Client: The target is a YlxR domain-containing protein: MTRGGAEKSRNDGPERKCLATGETQPKAGLVRFVLGPDNQVYPDVMGKLPGRGVYISATRSALEQAVKKKLFARGFKAQVAVRDDLADEVERQVLRRTVDLIRLARKSGDAVGGYEKVKDWLDKEEARVLIQASDGSGRGKSKLSTPHRGKYIGCMTADELGMAFGRETVIHAALASGGLSQRVVEEAQRLQGLREMGGIGRTEG

The starting design is a 70-residue minibinder: MTKLEKILKFLIQVAQALMGESVPKFSDEEIEKKVEEKSDEEQEKFISELKASYSDADKAYQLVYKFINQ

The two are predicted to dock like this:
């Protein structure tokens, strides 16, 4: 009998146990951590750093629980150094990665920004992902719809999307299908988890 | 390899993993040479600065970049 928890998908890829929840889940929704010099716990959002890794679900509550309950020492079986603001650093790194992936998609011709270009791609069924700024007006955002069988990203601010497009702000963006857009969706899902459970700490209107 | 060399190489790996090809590459020789220019006391002082920034990748990398290019 399989354990309860989130419903499994056959194609979610390799799984790891979350140190904070104890539940096994796909790696795509987890953040890896390694020990740096002097046993400093360091986030490895790319999964590329050497050494033994432990994994925490990409939610603010799971990360804060791991820090508060000193779970990293148990997971690494060692005395470790952990900053209290670890969850903020993870969010910053995941955000940076998300922005960088959108930039790459733009350079490859697989991303557009701005209402008119996004509407054109949606009308032509060239968009697979609709991205709208979390702080964009509800009225403006209601003018566009997520593509059929597509994905929606709503957890980035206008300033953050602006960084991806070399503009001060961007409210509407879209991605074509492809490997880069799949990676953007995966990173944005982690970013959303790091931001959704932080409702107490949200400052945007 | 000295303590400072290990830390610098680690932080460069972190920066390369997060920022990719835009991060300048430093050879092991460049790093070793720059570290050898500093006294043990200067090295320990800089290690303390880096440790305060370990979990802030941007701040840590800026310190590394400045150290190697000063």
């Amino acid at each position: 009998m399989t354990r309860g928890g989130a419903e499994k998908s056959r194609n979610d890829g390799p799984e790891r146990k979350c140190l904070a929840t104890g539940e096994t889940q796909p790696k795509a929704g987890l953040v890896r951590f390694v020990l740096g010099p002097d046993n400093q716990v360091y986030p490895d959002v790319m999964g590329k750093l050497p050494g033994r890794g432990v994994y925490i679900s990409a939610t603010r509550s799971a990360l804060e629980q791991a820090v508060k309950k000193k779970l990293f020492a148990r997971g690494f079986k060692a005395q470790v150094a952990v900053r209290d603001d670890l969850a903020d650093e993870v969010e910053r790194q995941v955000l940076r990665r998300t922005v960088d992936l959108i930039r790459l998609a733009r350079k490859s011709g697989d991303a557009v920004g701005g209402y008119e270009k996004v509407k054109d791609w949606l009308d032509k069924e060239e968009a697979r992902v609709l991205i709208q700024a979390s702080d964009g007006s509800g009225r403006g955002k209601s003018k566009l719809s997520t593509p059929h069988r597509g994905k929606y990203i709503g957890c980035m601010t206008a300033d953050e999307l602006g960084m991806a497009f070399g503009r001060e702000t961007v409210i509407h963006a879209a991605l074509a299908s492809g490997g880069l857009s799949q990676r953007v969706v995966e990173e944005a899902q982690r970013l959303q988890g790091l931001r959704e459970m932080g409702g107490i700490g949200r400052t945007e209107g | 390899m000295t303590k400072l060399e290990k830390i610098l190489k680690f932080l460069i790996q972190v920066a390369q993993a997060l920022m990719g090809e835009s991060v300048p590459k430093f050879s092991d020789e460049e790093i070793e040479k720059k570290v050898e220019e500093k006294s043990d006391e200067e090295q320990e002082k800089f290690i303390s600065e880096l440790k305060a920034s370990y979990s802030d990748a941007d701040k840590a990398y800026q310190l590394v970049y400045k150290f190697i290019n000063q």

How does it sit on the target?

Consultant: It has no reliable placement. All structures and binding effects here come from computational prediction and scoring of the interface, not from measurement. Each mutant is built on and compared with the best binder so far, the reference.

Client: What does Ala17Trp/Leu18Glu do in the binder's first helix?

Consultant: It is predicted to be deleterious, so the start remains the reference. It adds a bulky ring and a negative charge, but neither version docks reliably, so contacts cannot explain the result.

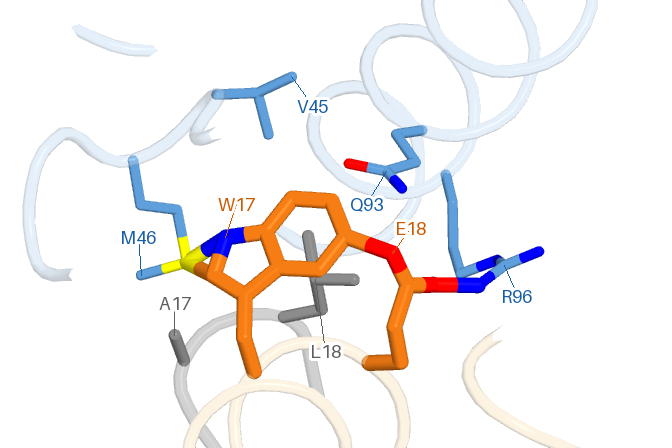
Ala17Trp/Leu18Glu near target Val45, Met46, Gln93 and Arg96, with old side chains gray, new ones orange and target residues blue. Only one of the repeated predictions is pictured each time, with dashes for its possible hydrogen bonds; the discussion ignores those that don't recur across predictions.

Client: And Ala52Val, in the third helix?

Consultant: That is predicted to be beneficial and becomes the reference. The binder now has a defined pose, although its Val52 makes no consistent contact with the target. The larger hydrophobic side chain may act indirectly, through the binder's own packing.

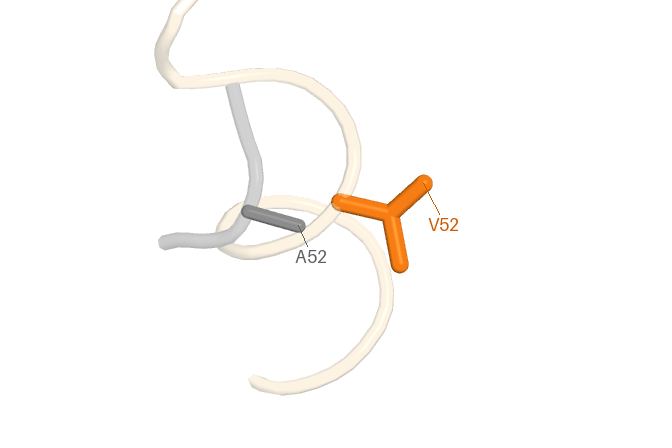
Ala52Val, with no target residue near enough to draw.

Client: What about Phe10Ile/Asp58Trp?

Consultant: It is predicted to weaken binding greatly and is dropped. In the reference, Phe10 on the first helix nestles against target Val34, Gly36, Pro37, Tyr42 and Pro50, while Asp58 on the fourth forms a salt bridge with target Arg96. The mutant has no dependable pose. Losing either the ring's broad hydrophobic contact or the charge pair could be responsible.

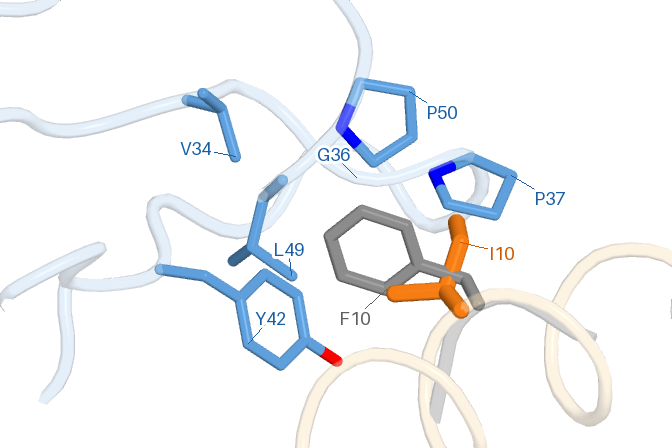
Phe10Ile laid onto the earlier pose, among target Val34, Gly36, Pro37, Tyr42, Leu49 and Pro50.

Client: How does Gln13Gly/Leu18Ala fare?

Consultant: It is inferior by the score, and the reference stands. Binder Gln13 rests on target Pro50, and binder Leu18 on target Gln93; their small replacements only graze the surface. The pose shifts, and despite some new contacts, binder Leu11 leaves target Tyr42 and binder Asp58 loses its salt bridge. Reduced packing is a plausible cause, and glycine may also loosen the first helix.

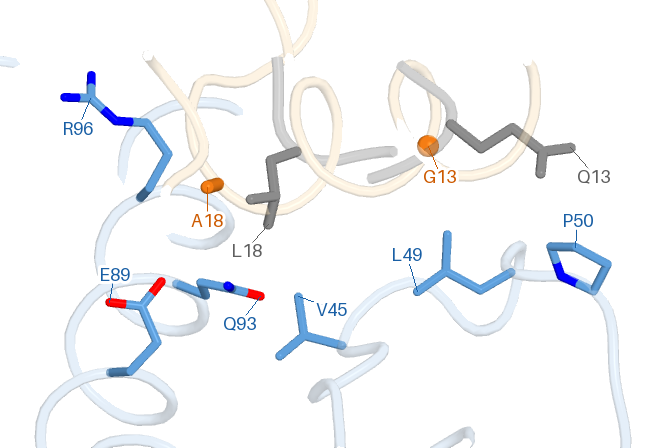
Gln13Gly/Leu18Ala near target Leu49, Pro50, Glu89, Gln93 and Arg96.

Client: What happens with Ala17Ser/Phe26Tyr?

Consultant: The pair is computed to be favorable, and both carry forward. Binder Ala17 brushes target Met46 and Leu49; serine also reaches lightly toward target Asp44 and Lys48, polar neighbors that may suit its hydroxyl. Binder position 26, in a loop, has no stable target contact either way. Elsewhere, binder Ile7 gains packing against target Pro37, and binder Met19 against target Arg96. Neither mutation can be credited alone.

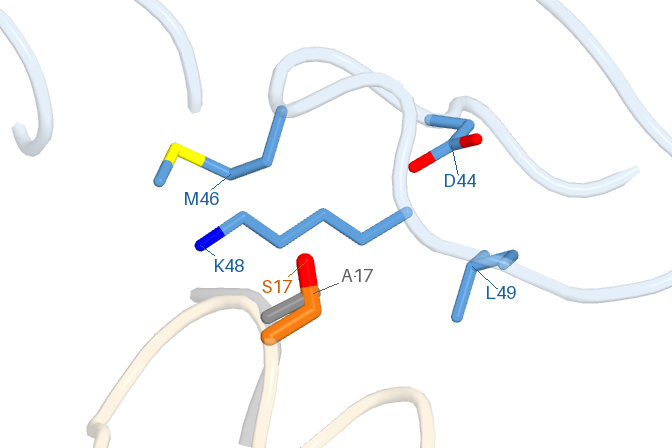
Ala17Ser beside target Asp44, Met46, Lys48 and Leu49.

Client: And Ser17Arg/Tyr54Asn?

Consultant: This one is predicted to weaken binding and is not kept. Binder Arg17 lies against target Met46 and Lys48, making more contact than serine but perhaps bringing like charges together. Binder loop position 54 trades target Gln40 for Arg83. Binder Ser55 gains a hydrogen bond to that Gln40, while binder Met19 leaves target Arg96.

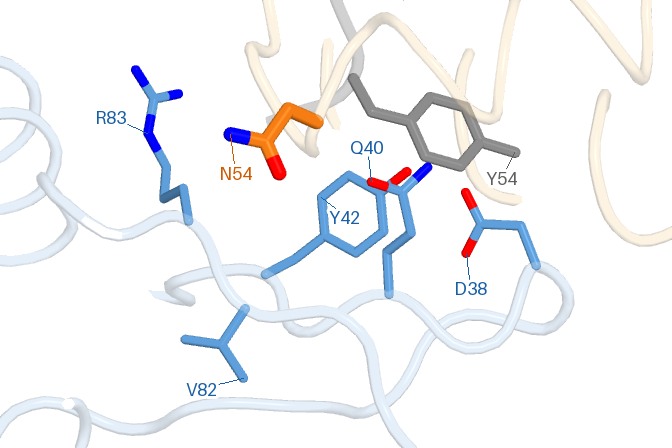
Tyr54Asn near target Asp38, Gln40, Tyr42 and Arg83.

Client: What does Leu18Lys do by itself?

Consultant: It is computed to be unfavorable, so leucine stays. Packing against target Gln93 gives way to a positive charge near target Arg96, which also loses its contact with binder Met19. Repulsion and lost packing probably both contribute.

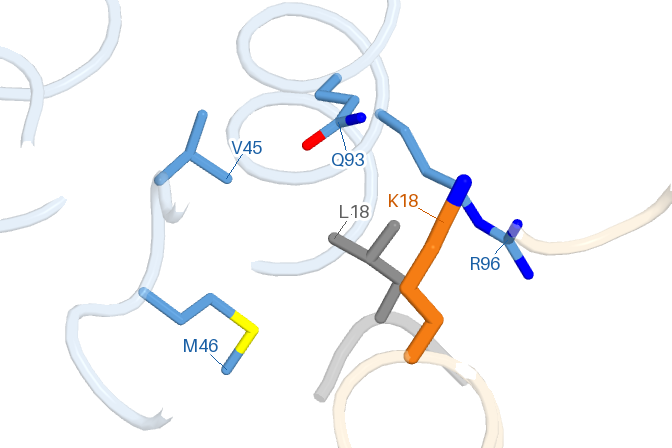
Leu18Lys near target Val45, Met46, Gln93 and Arg96.

Client: And Lys6Met, early in the first helix?

Consultant: It is predicted to be neutral, leaving the reference unchanged. Both side chains lean on target Pro37, suggesting that this contact uses the nonpolar stretch of the side chain and has little need of the charge.

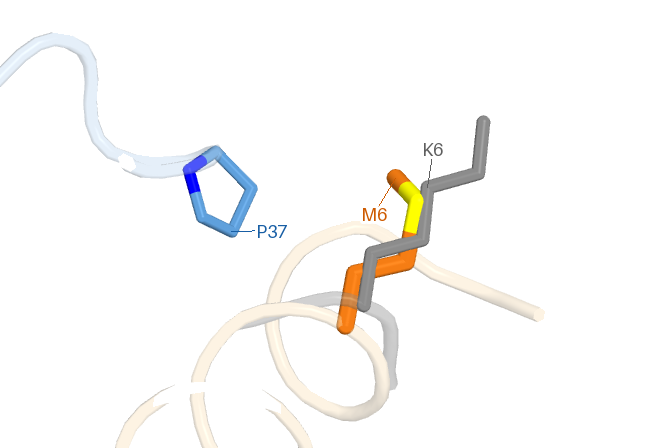
Lys6Met beside target Pro37.

Client: How about Ser55His/Ala57Gln, where a loop meets the fourth helix?

Consultant: By the score it is about level, and it is not adopted. Binder Ser55 only skims target Arg83 and Glu89, whereas histidine packs against that arginine and makes a backbone hydrogen bond with it. Binder position 57 swaps a backbone hydrogen bond with target Glu89 for a hydrogen bond to target Gln93, and binder Met19 loses target Arg96. The gains and losses may cancel.

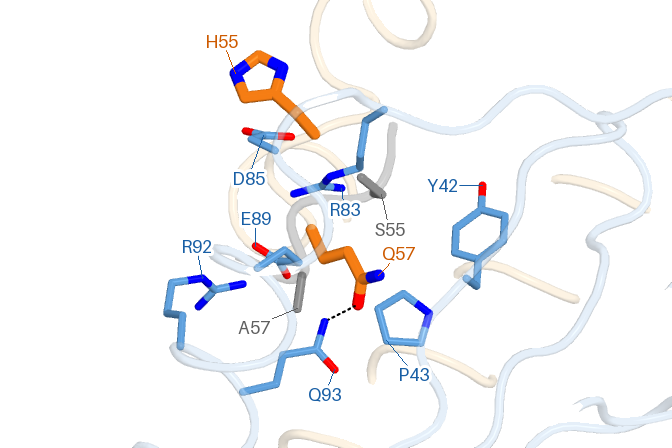
Ser55His/Ala57Gln near target Arg83, Glu89, Arg92 and Gln93.

Client: What comes of Phe10Ala/Val14Glu?

Consultant: It is predicted to be strongly deleterious and is discarded. Alanine removes the ring from the target's hydrophobic patch, and glutamate puts a charge where binder Val14 meets target Leu49. Either could explain why the binder no longer settles into a reliable position.

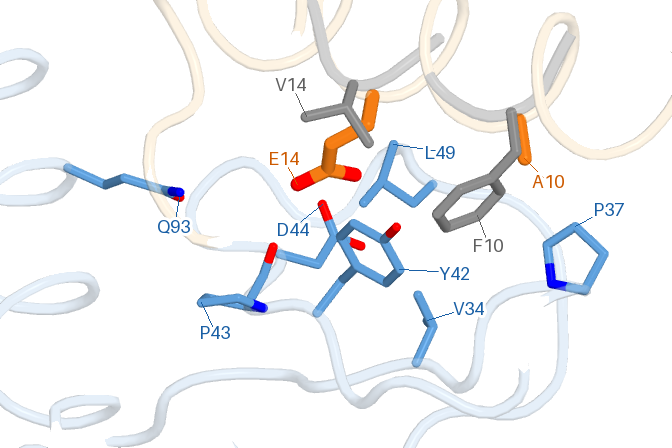
Phe10Ala/Val14Glu laid onto the earlier pose, near target Val34, Pro37, Tyr42, Asp44 and Leu49.

Client: And the loop mutations Ser22Arg/Tyr54Asn?

Consultant: This mutant is superior by the score and becomes the reference. Binder position 22 has no persistent target contact before or after. Binder Asn54 again packs against target Arg83 in place of Gln40, and binder Met19 leaves target Arg96. These contacts do not readily explain the gain. Since Tyr54Asn also appears in the inferior Ser17Arg pair, the accompanying mutation seems to matter.

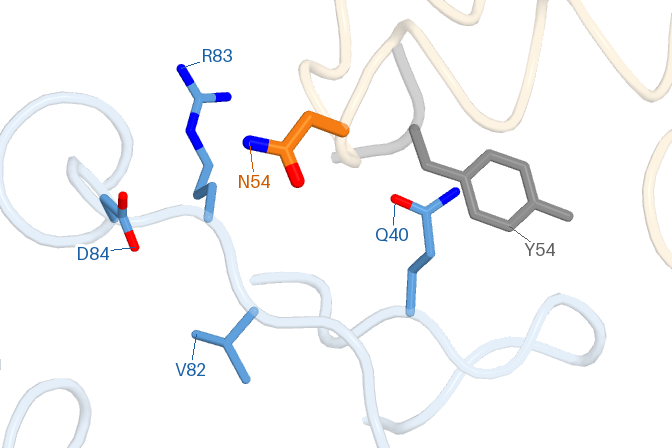
Tyr54Asn, with the old binder laid onto the new pose, near target Gln40, Val82, Arg83 and Asp84.

Client: What about Ile7Met/Phe10Tyr?

Consultant: It is computed to be highly unfavorable, so neither is kept. Binder Ile7 lies against target Pro37 and Asp38, beside the patch holding binder Phe10, and the mutant cannot be placed with confidence. The patch may not accommodate even an added hydroxyl, though the methionine could equally be responsible.

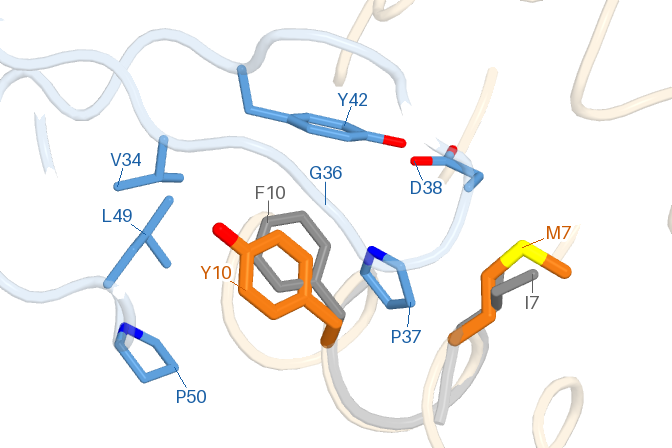
Ile7Met/Phe10Tyr near target Val34, Pro37, Asp38, Tyr42 and Pro50.

Client: How does Gln13Lys compare?

Consultant: Predicted binding is essentially unchanged, and glutamine stays. Either long side chain rests on target Pro50. Binder Val14 gains contact with target Tyr42, and binder Leu50 with target Asp38 and Gln40, but these additions bring no clear computed benefit.

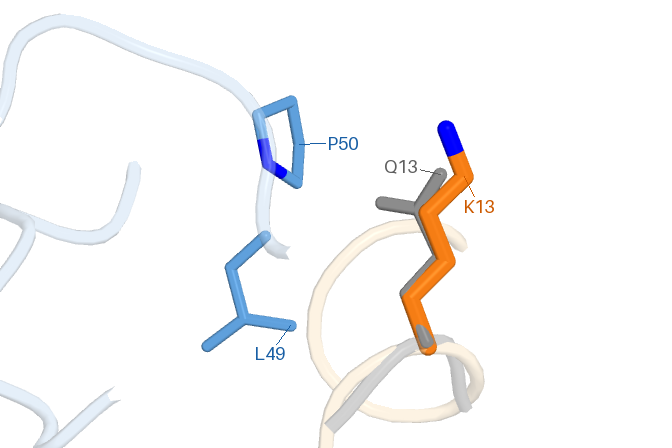
Gln13Lys beside target Leu49 and Pro50.

Client: And Asn54Ser/Ser55Asp?

Consultant: That is predicted to be deleterious, so the reference holds. Binder Asn54 packs against target Arg83, which serine scarcely reaches. Binder Ser55 has a backbone hydrogen bond with target Gln40 and packs against it and target Tyr42; aspartate instead makes backbone hydrogen bonds with target Arg83 and Arg92. Binder Arg22 also comes near target Arg96. Lost packing and repulsion may outweigh the new bonds.

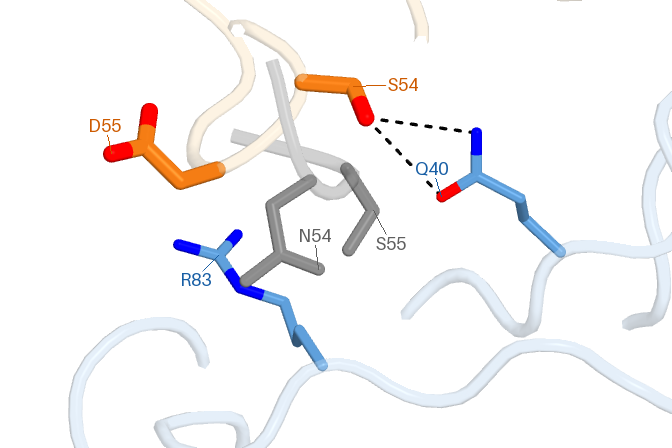
Asn54Ser/Ser55Asp, with the old binder laid onto the new pose, near target Gln40 and Arg83.

Client: What does Phe10Gln/Leu18Asp do?

Consultant: It is far inferior by the score and is set aside. A polar amide replaces the ring on the hydrophobic patch, a short acid replaces the leucine against target Gln93, and no trustworthy pose remains. This fits a need for nonpolar bulk at these positions, without separating their effects.

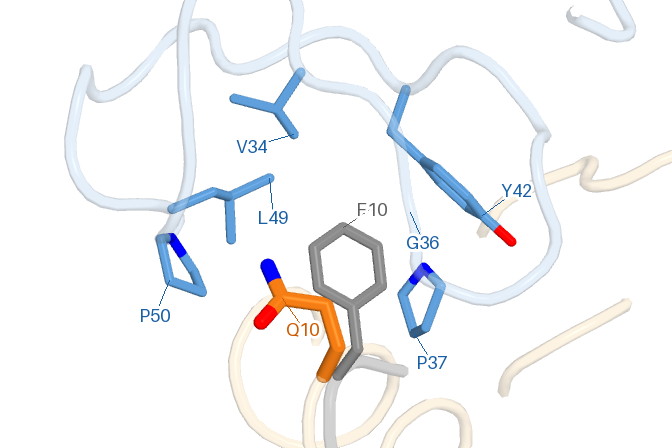
Phe10Gln laid onto the earlier pose, among target Val34, Gly36, Pro37, Tyr42, Leu49 and Pro50.

Client: And Ser55Asp/Ala57Pro?

Consultant: It is predicted to strengthen binding greatly and becomes the reference. The pose shifts, and binder position 55 leaves target Gln40 and Tyr42 to form salt bridges with target Arg83 and Arg92, despite the nearby target Glu89. Binder Pro57 packs against target Arg96, whereas alanine only grazes target Glu89 and Gln93.

Elsewhere, binder Val14 gains packing against target Tyr42, binder Leu18 a backbone hydrogen bond with target Arg96, and binder Glu21 a salt bridge with target Arg97. Binder Asp56 also escapes the like charge of target Glu89. Since Ser55Asp is unfavorable alongside Asn54Ser, its value seems to depend on context. Proline's rigidity, or keeping binder Asn54, may help aim the acid at the arginines.

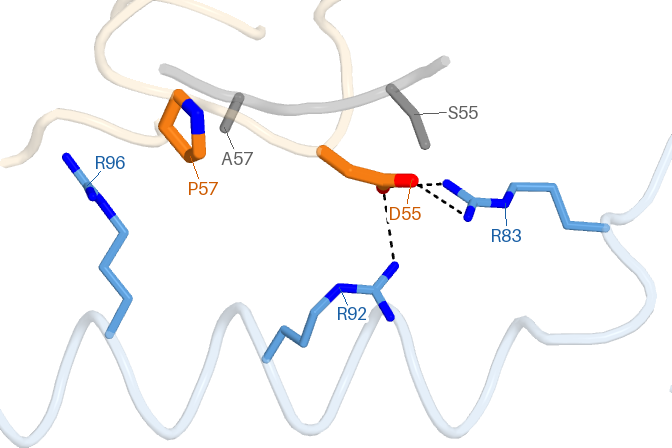
Ser55Asp/Ala57Pro, with the old binder laid onto the new pose, near target Arg83, Arg92 and Arg96.

Client: Which design is best overall?

Consultant: This reference, carrying Ala17Ser/Ser22Arg/Phe26Tyr/Ala52Val/Tyr54Asn/Ser55Asp/Ala57Pro. It is far superior to the start by the score, and its interface is confidently predicted. Its sequence is: MTKLEKILKFLIQVAQSLMGERVPKYSDEEIEKKVEEKSDEEQEKFISELKVSNDDPDKAYQLVYKFINQ

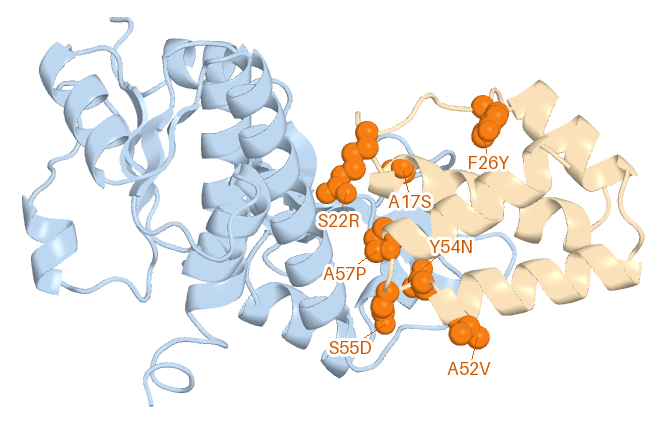
The final complex, with the target pale blue, the binder pale orange and side chains that differ from the start as orange spheres.

Client: So what does this target want from a binder?

Consultant: The predictions favor a hydrophobic helix face centered on binder Phe10, covering target Val34, Gly36, Pro37, Tyr42 and Pro50, supported by binder Ile7, Leu11, Val14 and Leu18. Binder positions 6 and 13 tolerate the long side chains tried, charged or not.

They also favor acids facing the target's arginines: binder Asp55 with Arg83 and Arg92, binder Asp58 with Arg96, and binder Glu21 with Arg97. Alongside, binder Pro57 packs against target Arg96 and binder Asn54 hydrogen-bonds to target Glu89, while binder Arg22 and Lys51 pair with target Asp100 and Asp38, respectively.

They disfavor a positive charge at binder position 18, near target Arg96, and combinations that shrink or add charge to the helix's nonpolar face. Above all, they favor keeping binder Phe10: although it is never changed alone, every mutant replacing it loses its reliable pose.